# Nanobody mutations against PTS sugar transporter subunit IIB

The target is PTS sugar transporter subunit IIB from Bacillota.

Target sequence: MKKIVLLCNQGLSTSVLVKNMREVVERNNLDYLVNAYSVDSAPTTAVDADVILLGPQIRYKQKEIQDLFPEKPVGIIDMAVYGMFDGKKVVIQARELMGV

Starting nanobody, numbered sequentially along the chain: QVQLQESGGGLVQAGGSLRLSCAASGYRTSDFTVGWYRQAPGKEREFVAAIRVGKPPKYADSVKGRFTISRDNAKNTVYLQMNSLKPEDTAVYYCAALDGKRYGNLYWGQGTQVTVSS

Structure prediction before any mutation:
Amino acid sequence: MKKIVLLCNQGLSTSVLVKNMREVVERNNLDYLVNAYSVDSAPTTAVDADVILLGPQIRYKQKEIQDLFPEKPVGIIDMAVYGMFDGKKVVIQARELMGV
Amino acid sequence: QVQLQESGGGLVQAGGSLRLSCAASGYRTSDFTVGWYRQAPGKEREFVAAIRVGKPPKYADSVKGRFTISRDNAKNTVYLQMNSLKPEDTAVYYCAALDGKRYGNLYWGQGTQVTVSS
């Protein structure tokens, strides 16, 4: 099971995007767990992540998060993709970052 | 029902030590990633330390060498040993626990005040 962690600048503010991603994961029989957390919790919540995706509003945190987890792929969700809640494109991005 | 309770805060002079406890009910601390966070008035909450079975502990740069996180499985408790305290360490300290095995729920305690006087 692969763990996809989304980080944002507040709690579960991205719930619609996460729901859409989970629907894509379920529909395609992917063994992924998708969760979102406030970026300030990353050192606890992203410890077991296989891929970390940042909401576009916290792009400035990318280096900080990558330094916390040098071995993990870290990406930034495109603003248009995030704003449209495009769960399929974000799952595709996660897969590309994980090399699958 | 998962519940976390911090304790061990108080007033201490600079250079002193305190030991914070995060007691858990409704889960085993060995099954969770547990972290300590702190928030000073007017500041964003910041990471302090985290512990996970099978991984080395992680620390914020500002506390490395002074703070130590540990786990006591018999007491189902995570500790934060804080040495060489500075006035800048004054904050409310929170523990947080992540259930990484099933649903990824994040649980927070109520916080314990640490005040370091100069």
């Amino acid at each position: 099971m692969k763990k996809i962690v989304l980080l944002c600048n507040q709690g579960l503010s991205t719930s619609v995007l996460v729901k859409n991603m989970r629907e894509v994961v379920e529909r395609n029989n992917l063994d992924y767990l998708v969760n979102a957390y406030s970026v300030d919790s990353a050192p606890t919540t992203a410890v077991d992540a296989d891929v970390i995706l940042l909401g576009p509003q916290i792009r400035y945190k990318q280096k900080e998060i990558q330094d916390l987890f040098p071995e993990k792929p870290v990406g930034i969700i495109d603003m248009a993709v995030y704003g449209m809640f495009d769960g399929k494109k974000v799952v595709i991005q996660a897969r590309e970052l994980m090399g699958v | 029902q998962v519940q976390l309770q911090e304790s061990g805060g108080g007033l201490v002079q600079a250079g002193g030590s305190l030991r914070l406890s995060c007691a858990a009910s409704g889960y085993r601390t060995s099954d969770f990633t547990v972290g300590w966070y702190r928030q000073a008035p007017g500041k964003e909450r910041e990471f302090v330390a985290a512990i996970r079975v099978g991984k080395p502990p992680k620390y914020a740069d500002s506390v490395k060498g002074r703070f130590t996180i540990s786990r006591d499985n018999a007491k189902n408790t995570v500790y934060l040993q804080m040495n060489s305290l500075k006035p800048e360490d004054t904050a409310v300290y929170y523990c947080a626990a992540l259930d990484g095995k099933r649903y990824g729920n994040l649980y927070w305690g109520q916080g314990t005040q640490v005040t370091v006087s100069s």

All structures and binding effects here are predictions from modelled interfaces, not measurements.

## Leu98 to Arg

Q: What happens when Leu98, in the binder's CDR3, becomes Arg?

A: The mutation is predicted to destabilize the complex greatly. Leu98 rests against target Tyr37, Thr44 and Thr45, whereas the Arg variant has no reliable placement. A long, charged side chain probably fits this uncharged patch poorly.

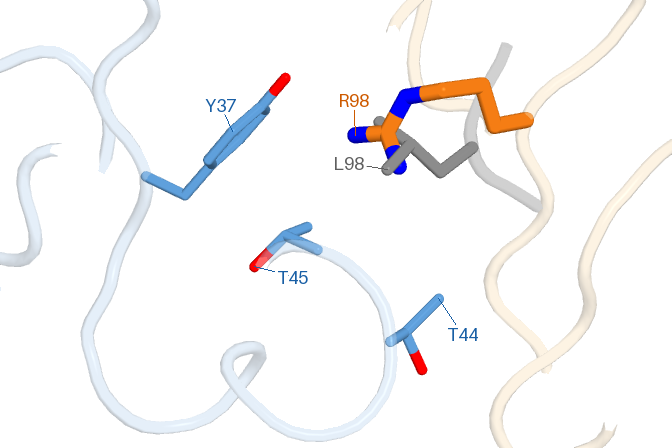
Leu98 to Arg overlaid on the earlier pose, with the old side chain gray, the new one orange and target Tyr37, Thr44 and Thr45 blue. These views use one predicted model apiece and draw its polar contacts as dashes; only those that persist from model to model count as bonds in the text.

## Ala50 to Glu, Gly104 to Ser

Q: How does the binder fare with Glu at CDR2 position 50 and Ser at CDR3 position 104?

A: Severe destabilization is predicted. Ala50 grazes target Pro43 and Thr44, and the Gly104 backbone hydrogen-bonds to target Tyr37. The variant's pose is uncertain, and either larger residue could be crowding the interface.

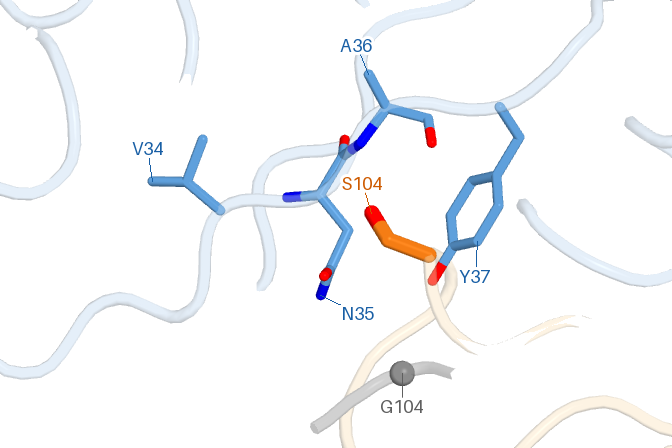
Gly104 to Ser overlaid on the earlier pose, near target Asn35 and Tyr37.

## Gly100 to Asp, Leu106 to Ser

Q: What comes of changing CDR3's Gly100 to Asp and Leu106 to Ser?

A: The pair is predicted to destabilize the complex sharply. Gly100 brushes target Lys3 and Leu33, while Leu106 leans on target Thr45. Shrinking Leu106 may cost nonpolar contact, but the variant cannot be placed reliably and the two effects are inseparable.

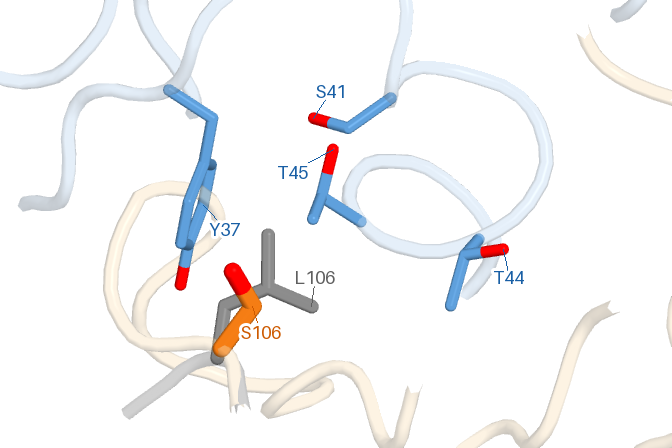
Leu106 to Ser overlaid on the earlier pose, near target Tyr37 and Thr45.

## Gly35 to Glu, Arg52 to Ile

Q: What if Gly35 in CDR1 becomes Glu and Arg52 in CDR2 becomes Ile?

A: The complex is predicted to be far less stable, with no dependable pose. Gly35 just reaches target Thr44; Arg52 lies against target Val47 and forms a salt bridge with Asp48. Ile cannot make that bridge and Glu adds bulk, so both may contribute.

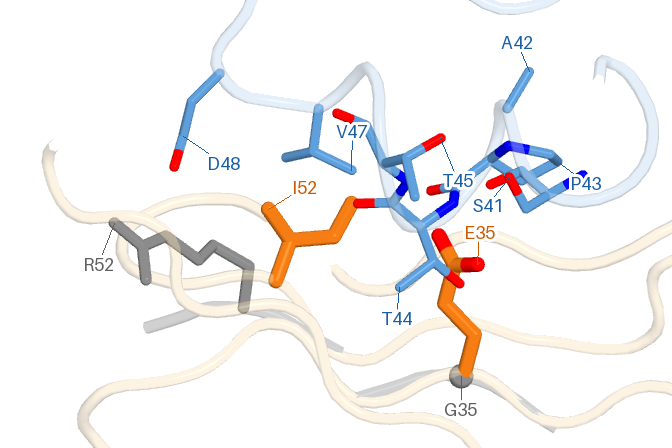
Gly35 to Glu and Arg52 to Ile overlaid on the earlier pose, near target Thr44, Val47 and Asp48.

## Arg52 to Glu

Q: What does reversing the charge of binder Arg52 with Glu do?

A: It is predicted to destabilize the complex heavily. The pose becomes uncertain, plausibly because the attraction between Arg52 and target Asp48 gives way to repulsion between acids.

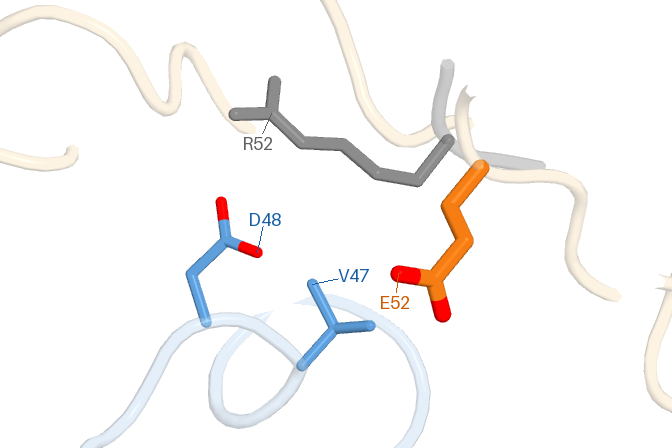
Arg52 to Glu beside target Val47 and Asp48.

## Lys55 to Gly

Q: How does the complex respond when CDR2's Lys55 becomes Gly?

A: Predicted stability is essentially unchanged. Lys55 touches target Val47 but also sits near the like-charged target Lys72; Gly makes no consistent contact. Lost packing and relieved repulsion may cancel, or both may be minor. Lys55 stays.

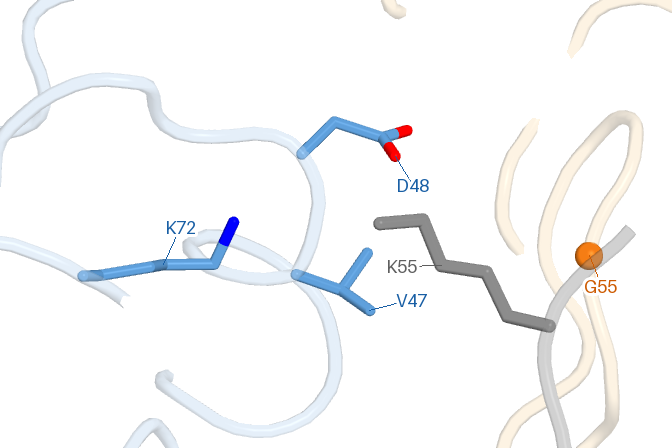
Lys55 to Gly with target Val47, Asp48 and Lys72.

## Ala96 to Ser, Tyr103 to Phe

Q: What follows from changing Ala96 to Ser and Tyr103 to Phe in CDR3?

A: This trial is predicted to destabilize the complex. Ala96 only skims target Thr44, as Tyr103 does target Asn35, yet the variant lacks a trustworthy pose. Such light contacts do not explain the loss.

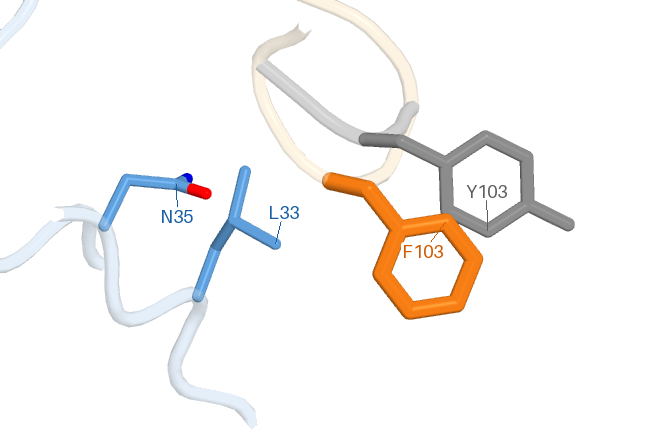
Tyr103 to Phe beside target Leu33 and Asn35.

## Arg102 to Leu, Tyr103 to Gln

Q: What is the effect of turning CDR3's Arg102 into Leu and Tyr103 into Gln?

A: Together they are predicted to stabilize the complex. Leu102, like Arg, just brushes target Leu33, but position 103 goes from grazing target Asn35 to hydrogen-bonding with it through the binder's backbone. The loop may sit better along this target strand, though neither mutation can be credited alone. Both enter the working design.

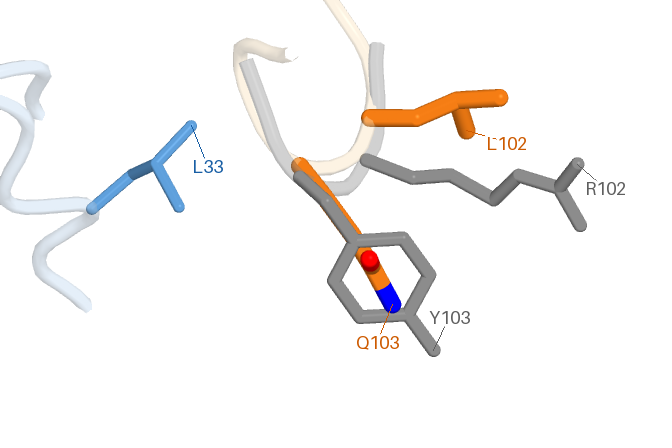
Arg102 to Leu and Tyr103 to Gln near target Leu33.

## Gly35 to Arg

Q: What happens with Arg in place of binder Gly35?

A: A large destabilization is predicted, and the binder no longer docks convincingly. Gly35 lies near target Thr44, where there is probably little room for a long side chain, which would also fit the earlier trial containing Glu35.

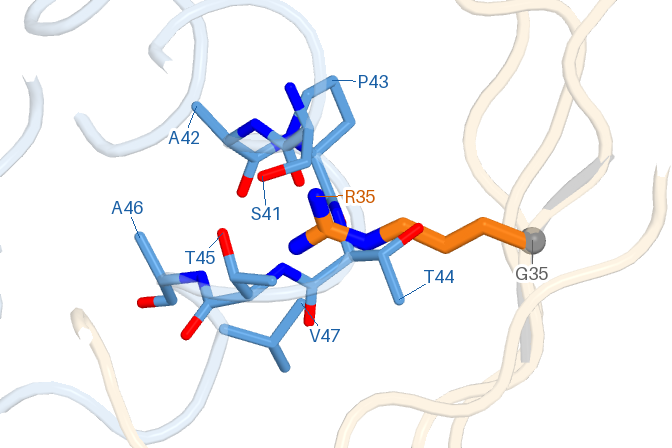
Gly35 to Arg overlaid on the earlier pose, near target Pro43, Thr44 and Thr45.

## Leu98 to Asn

Q: How does Asn compare with Leu at binder position 98?

A: Asn is predicted to stabilize the complex greatly. It keeps Leu's contact with target Thr44 and Thr45 and hydrogen-bonds to target Tyr37, which Leu merely rests against. Given the Arg result, this site seems to suit a compact, neutral, polar side chain. Asn98 joins the working design.

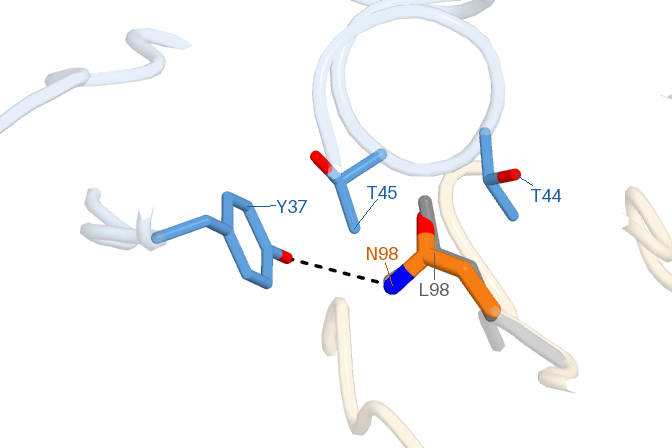
Leu98 to Asn with target Tyr37, Thr44 and Thr45.

## Gly104 to Tyr, Asn105 to Ile

Q: What if the CDR3 neighbors Gly104 and Asn105 become Tyr and Ile?

A: The prediction is a strongly destabilized complex with an unresolved pose. The Gly104 backbone bonds to target Tyr37, which Asn105 touches lightly. An added ring could push the loop away from that strand, although Ile105 may share responsibility.

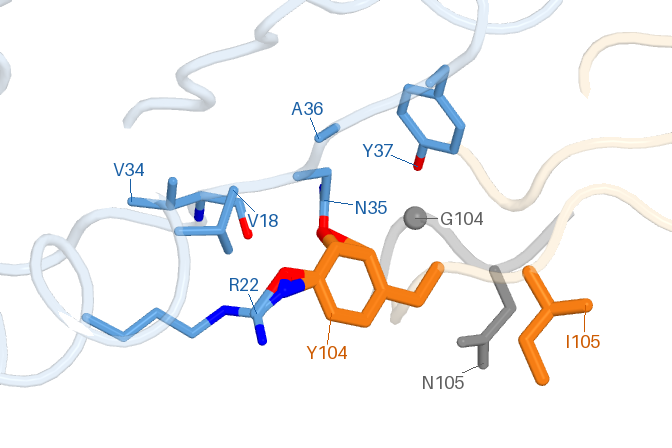
Gly104 to Tyr and Asn105 to Ile near target Asn35, Ala36 and Tyr37.

## Leu106 to Phe

Q: What does changing binder Leu106 to Phe do?

A: It is predicted to destabilize the complex substantially. Leu106 now contacts target Tyr37 and Thr45, and Phe additionally reaches Ser41 and Thr44. However, binder Arg45 loses its salt bridge to target Asp40, and binder Lys55 comes near target Lys72 again. The ring apparently shifts the binder, gaining local contact at a greater cost elsewhere.

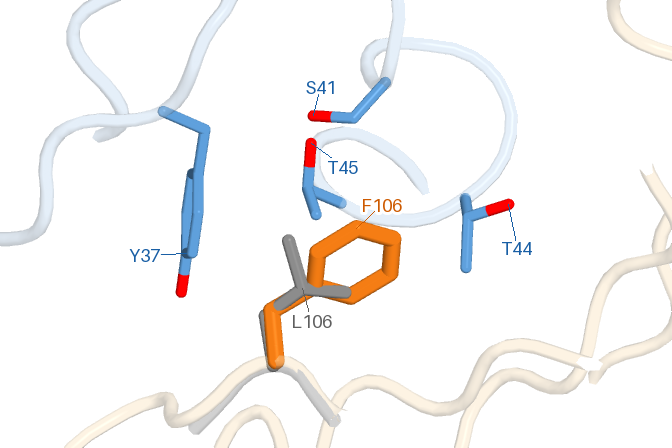
Leu106 to Phe with target Tyr37, Ser41, Thr44 and Thr45.

## Thr33 to Asp

Q: How does the working design respond when CDR1's Thr33 becomes Asp?

A: The complex is predicted to lose much of its stability. Thr33 sits against target Thr44, while the Asp variant has no credible pose. Asp lacks Thr's methyl group and may bring negative charge too near target Asp48.

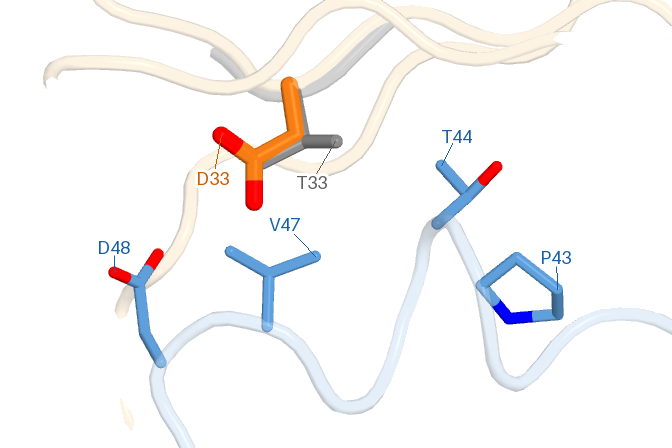
Thr33 to Asp overlaid on the earlier pose, near target Thr44, Val47 and Asp48.

## Gln103 to Arg

Q: What happens when binder Gln103 becomes Arg?

A: The mutation is predicted to leave stability about the same. Either residue bonds to target Asn35 through its backbone, which likely explains the tolerance. Gln103 is retained.

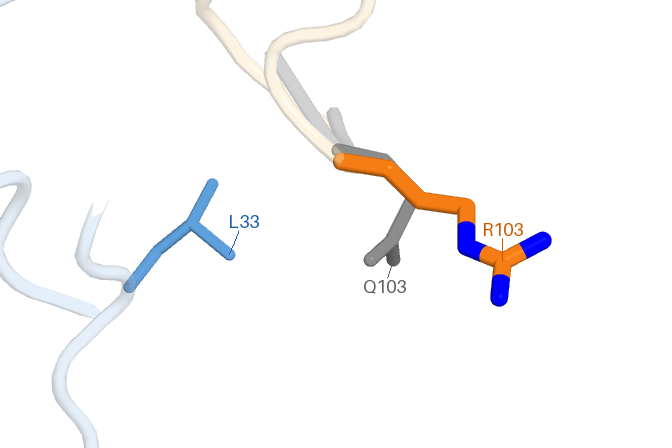
Gln103 to Arg near target Leu33.

## Lys101 to Val

Q: What results from replacing CDR3's Lys101 with Val?

A: No appreciable change in stability is predicted. Lys101 contacts target Asp48 and makes a backbone hydrogen bond to target Lys3; Val lies against both without that bond. The positive charge seems dispensable, but the working design keeps Lys101.

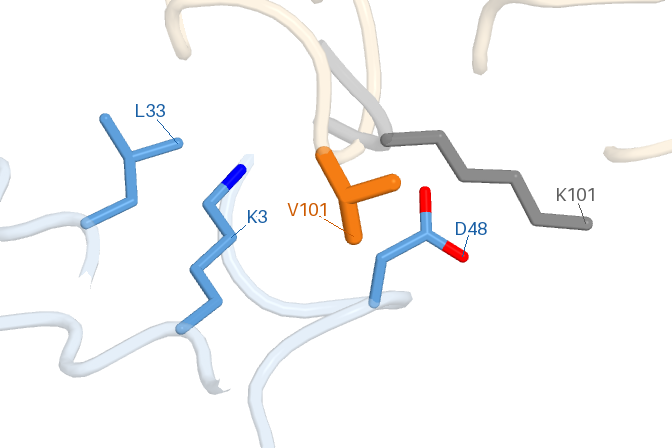
Lys101 to Val with target Lys3, Leu33 and Asp48.

## Gly100 to Tyr, Leu106 to Trp

Q: What if binder Gly100 becomes Tyr and Leu106 becomes Trp?

A: The pair is predicted to destabilize the complex severely, leaving its pose in doubt. The Gly100 backbone now bonds to target Lys3, and Leu106 rests on target Tyr37 and Thr45. Excess bulk at 106 would agree with the Phe trial, but Tyr100 could also interfere.

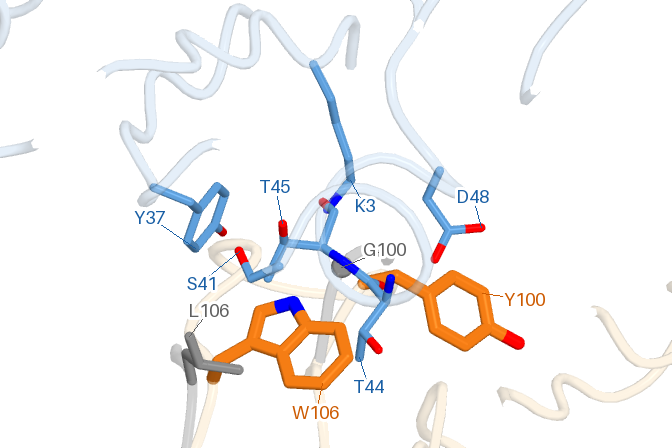
Gly100 to Tyr and Leu106 to Trp overlaid on the earlier pose, near target Lys3, Tyr37 and Thr45.

## Gly104 to Ile

Q: What does Ile do in place of binder Gly104?

A: Alone, it is predicted to destabilize the complex greatly, and no reliable pose emerges. The backbone bond to target Tyr37 probably depends on glycine's small size or flexibility, consistent with the trials containing Ser104 and Tyr104.

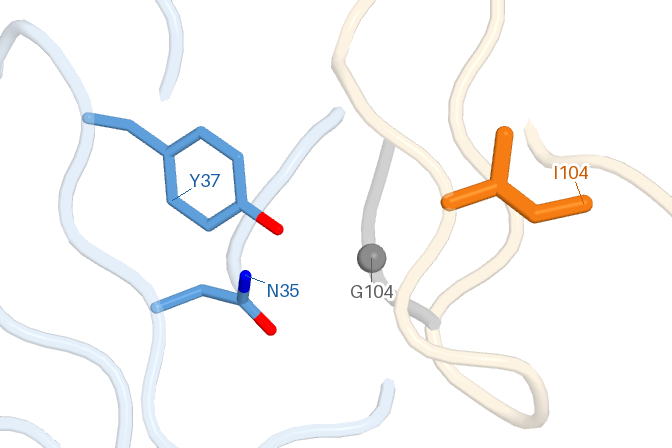
Gly104 to Ile beside target Asn35 and Tyr37.

## The resulting design

The best design carries Leu98 to Asn, Arg102 to Leu and Tyr103 to Gln. Its complex is predicted to be far more stable than the starting one, with moderate confidence in the modelled interface.

Final sequence: QVQLQESGGGLVQAGGSLRLSCAASGYRTSDFTVGWYRQAPGKEREFVAAIRVGKPPKYADSVKGRFTISRDNAKNTVYLQMNSLKPEDTAVYYCAANDGKLQGNLYWGQGTQVTVSS

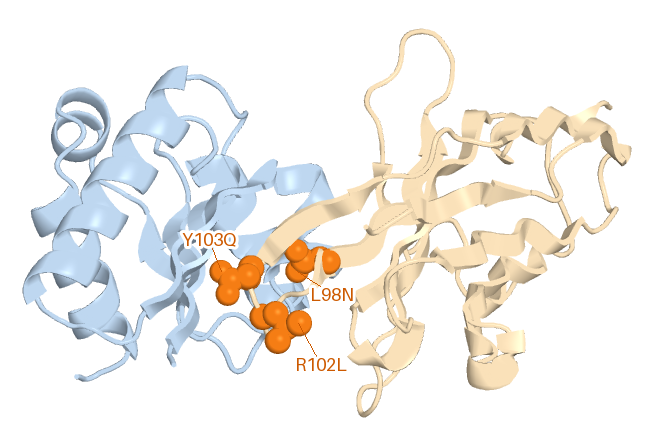
The final complex, with the target pale blue, the binder pale orange and the changed side chains as orange spheres.

## What this target wants from a binder

The predictions favor a CDR3 whose backbone, from Gly100 to Gly104, hydrogen-bonds to target Lys3, Asn35 and Tyr37. They favor glycine at binder position 104, compact polar Asn at 98 and medium-sized Leu at 106, with some freedom at 101 and 103.

Around target Thr44, they favor keeping binder Thr33 and Gly35. In the model, framework Tyr37 of the binder hydrogen-bonds to target Ser41 and Thr44, binder Phe47 covers target Pro43, and binder Lys58 meets target Leu68 and Phe69, though these binder positions are untested. Positive binder residues pair with the target's acids, Arg52 with Asp48 and Arg45 with Asp40.

The predictions disfavor acids at binder positions 33 and 52, Arg at 35 or 98, a side chain at 104, and an aromatic ring at 106, where extra contact comes with a lost salt bridge.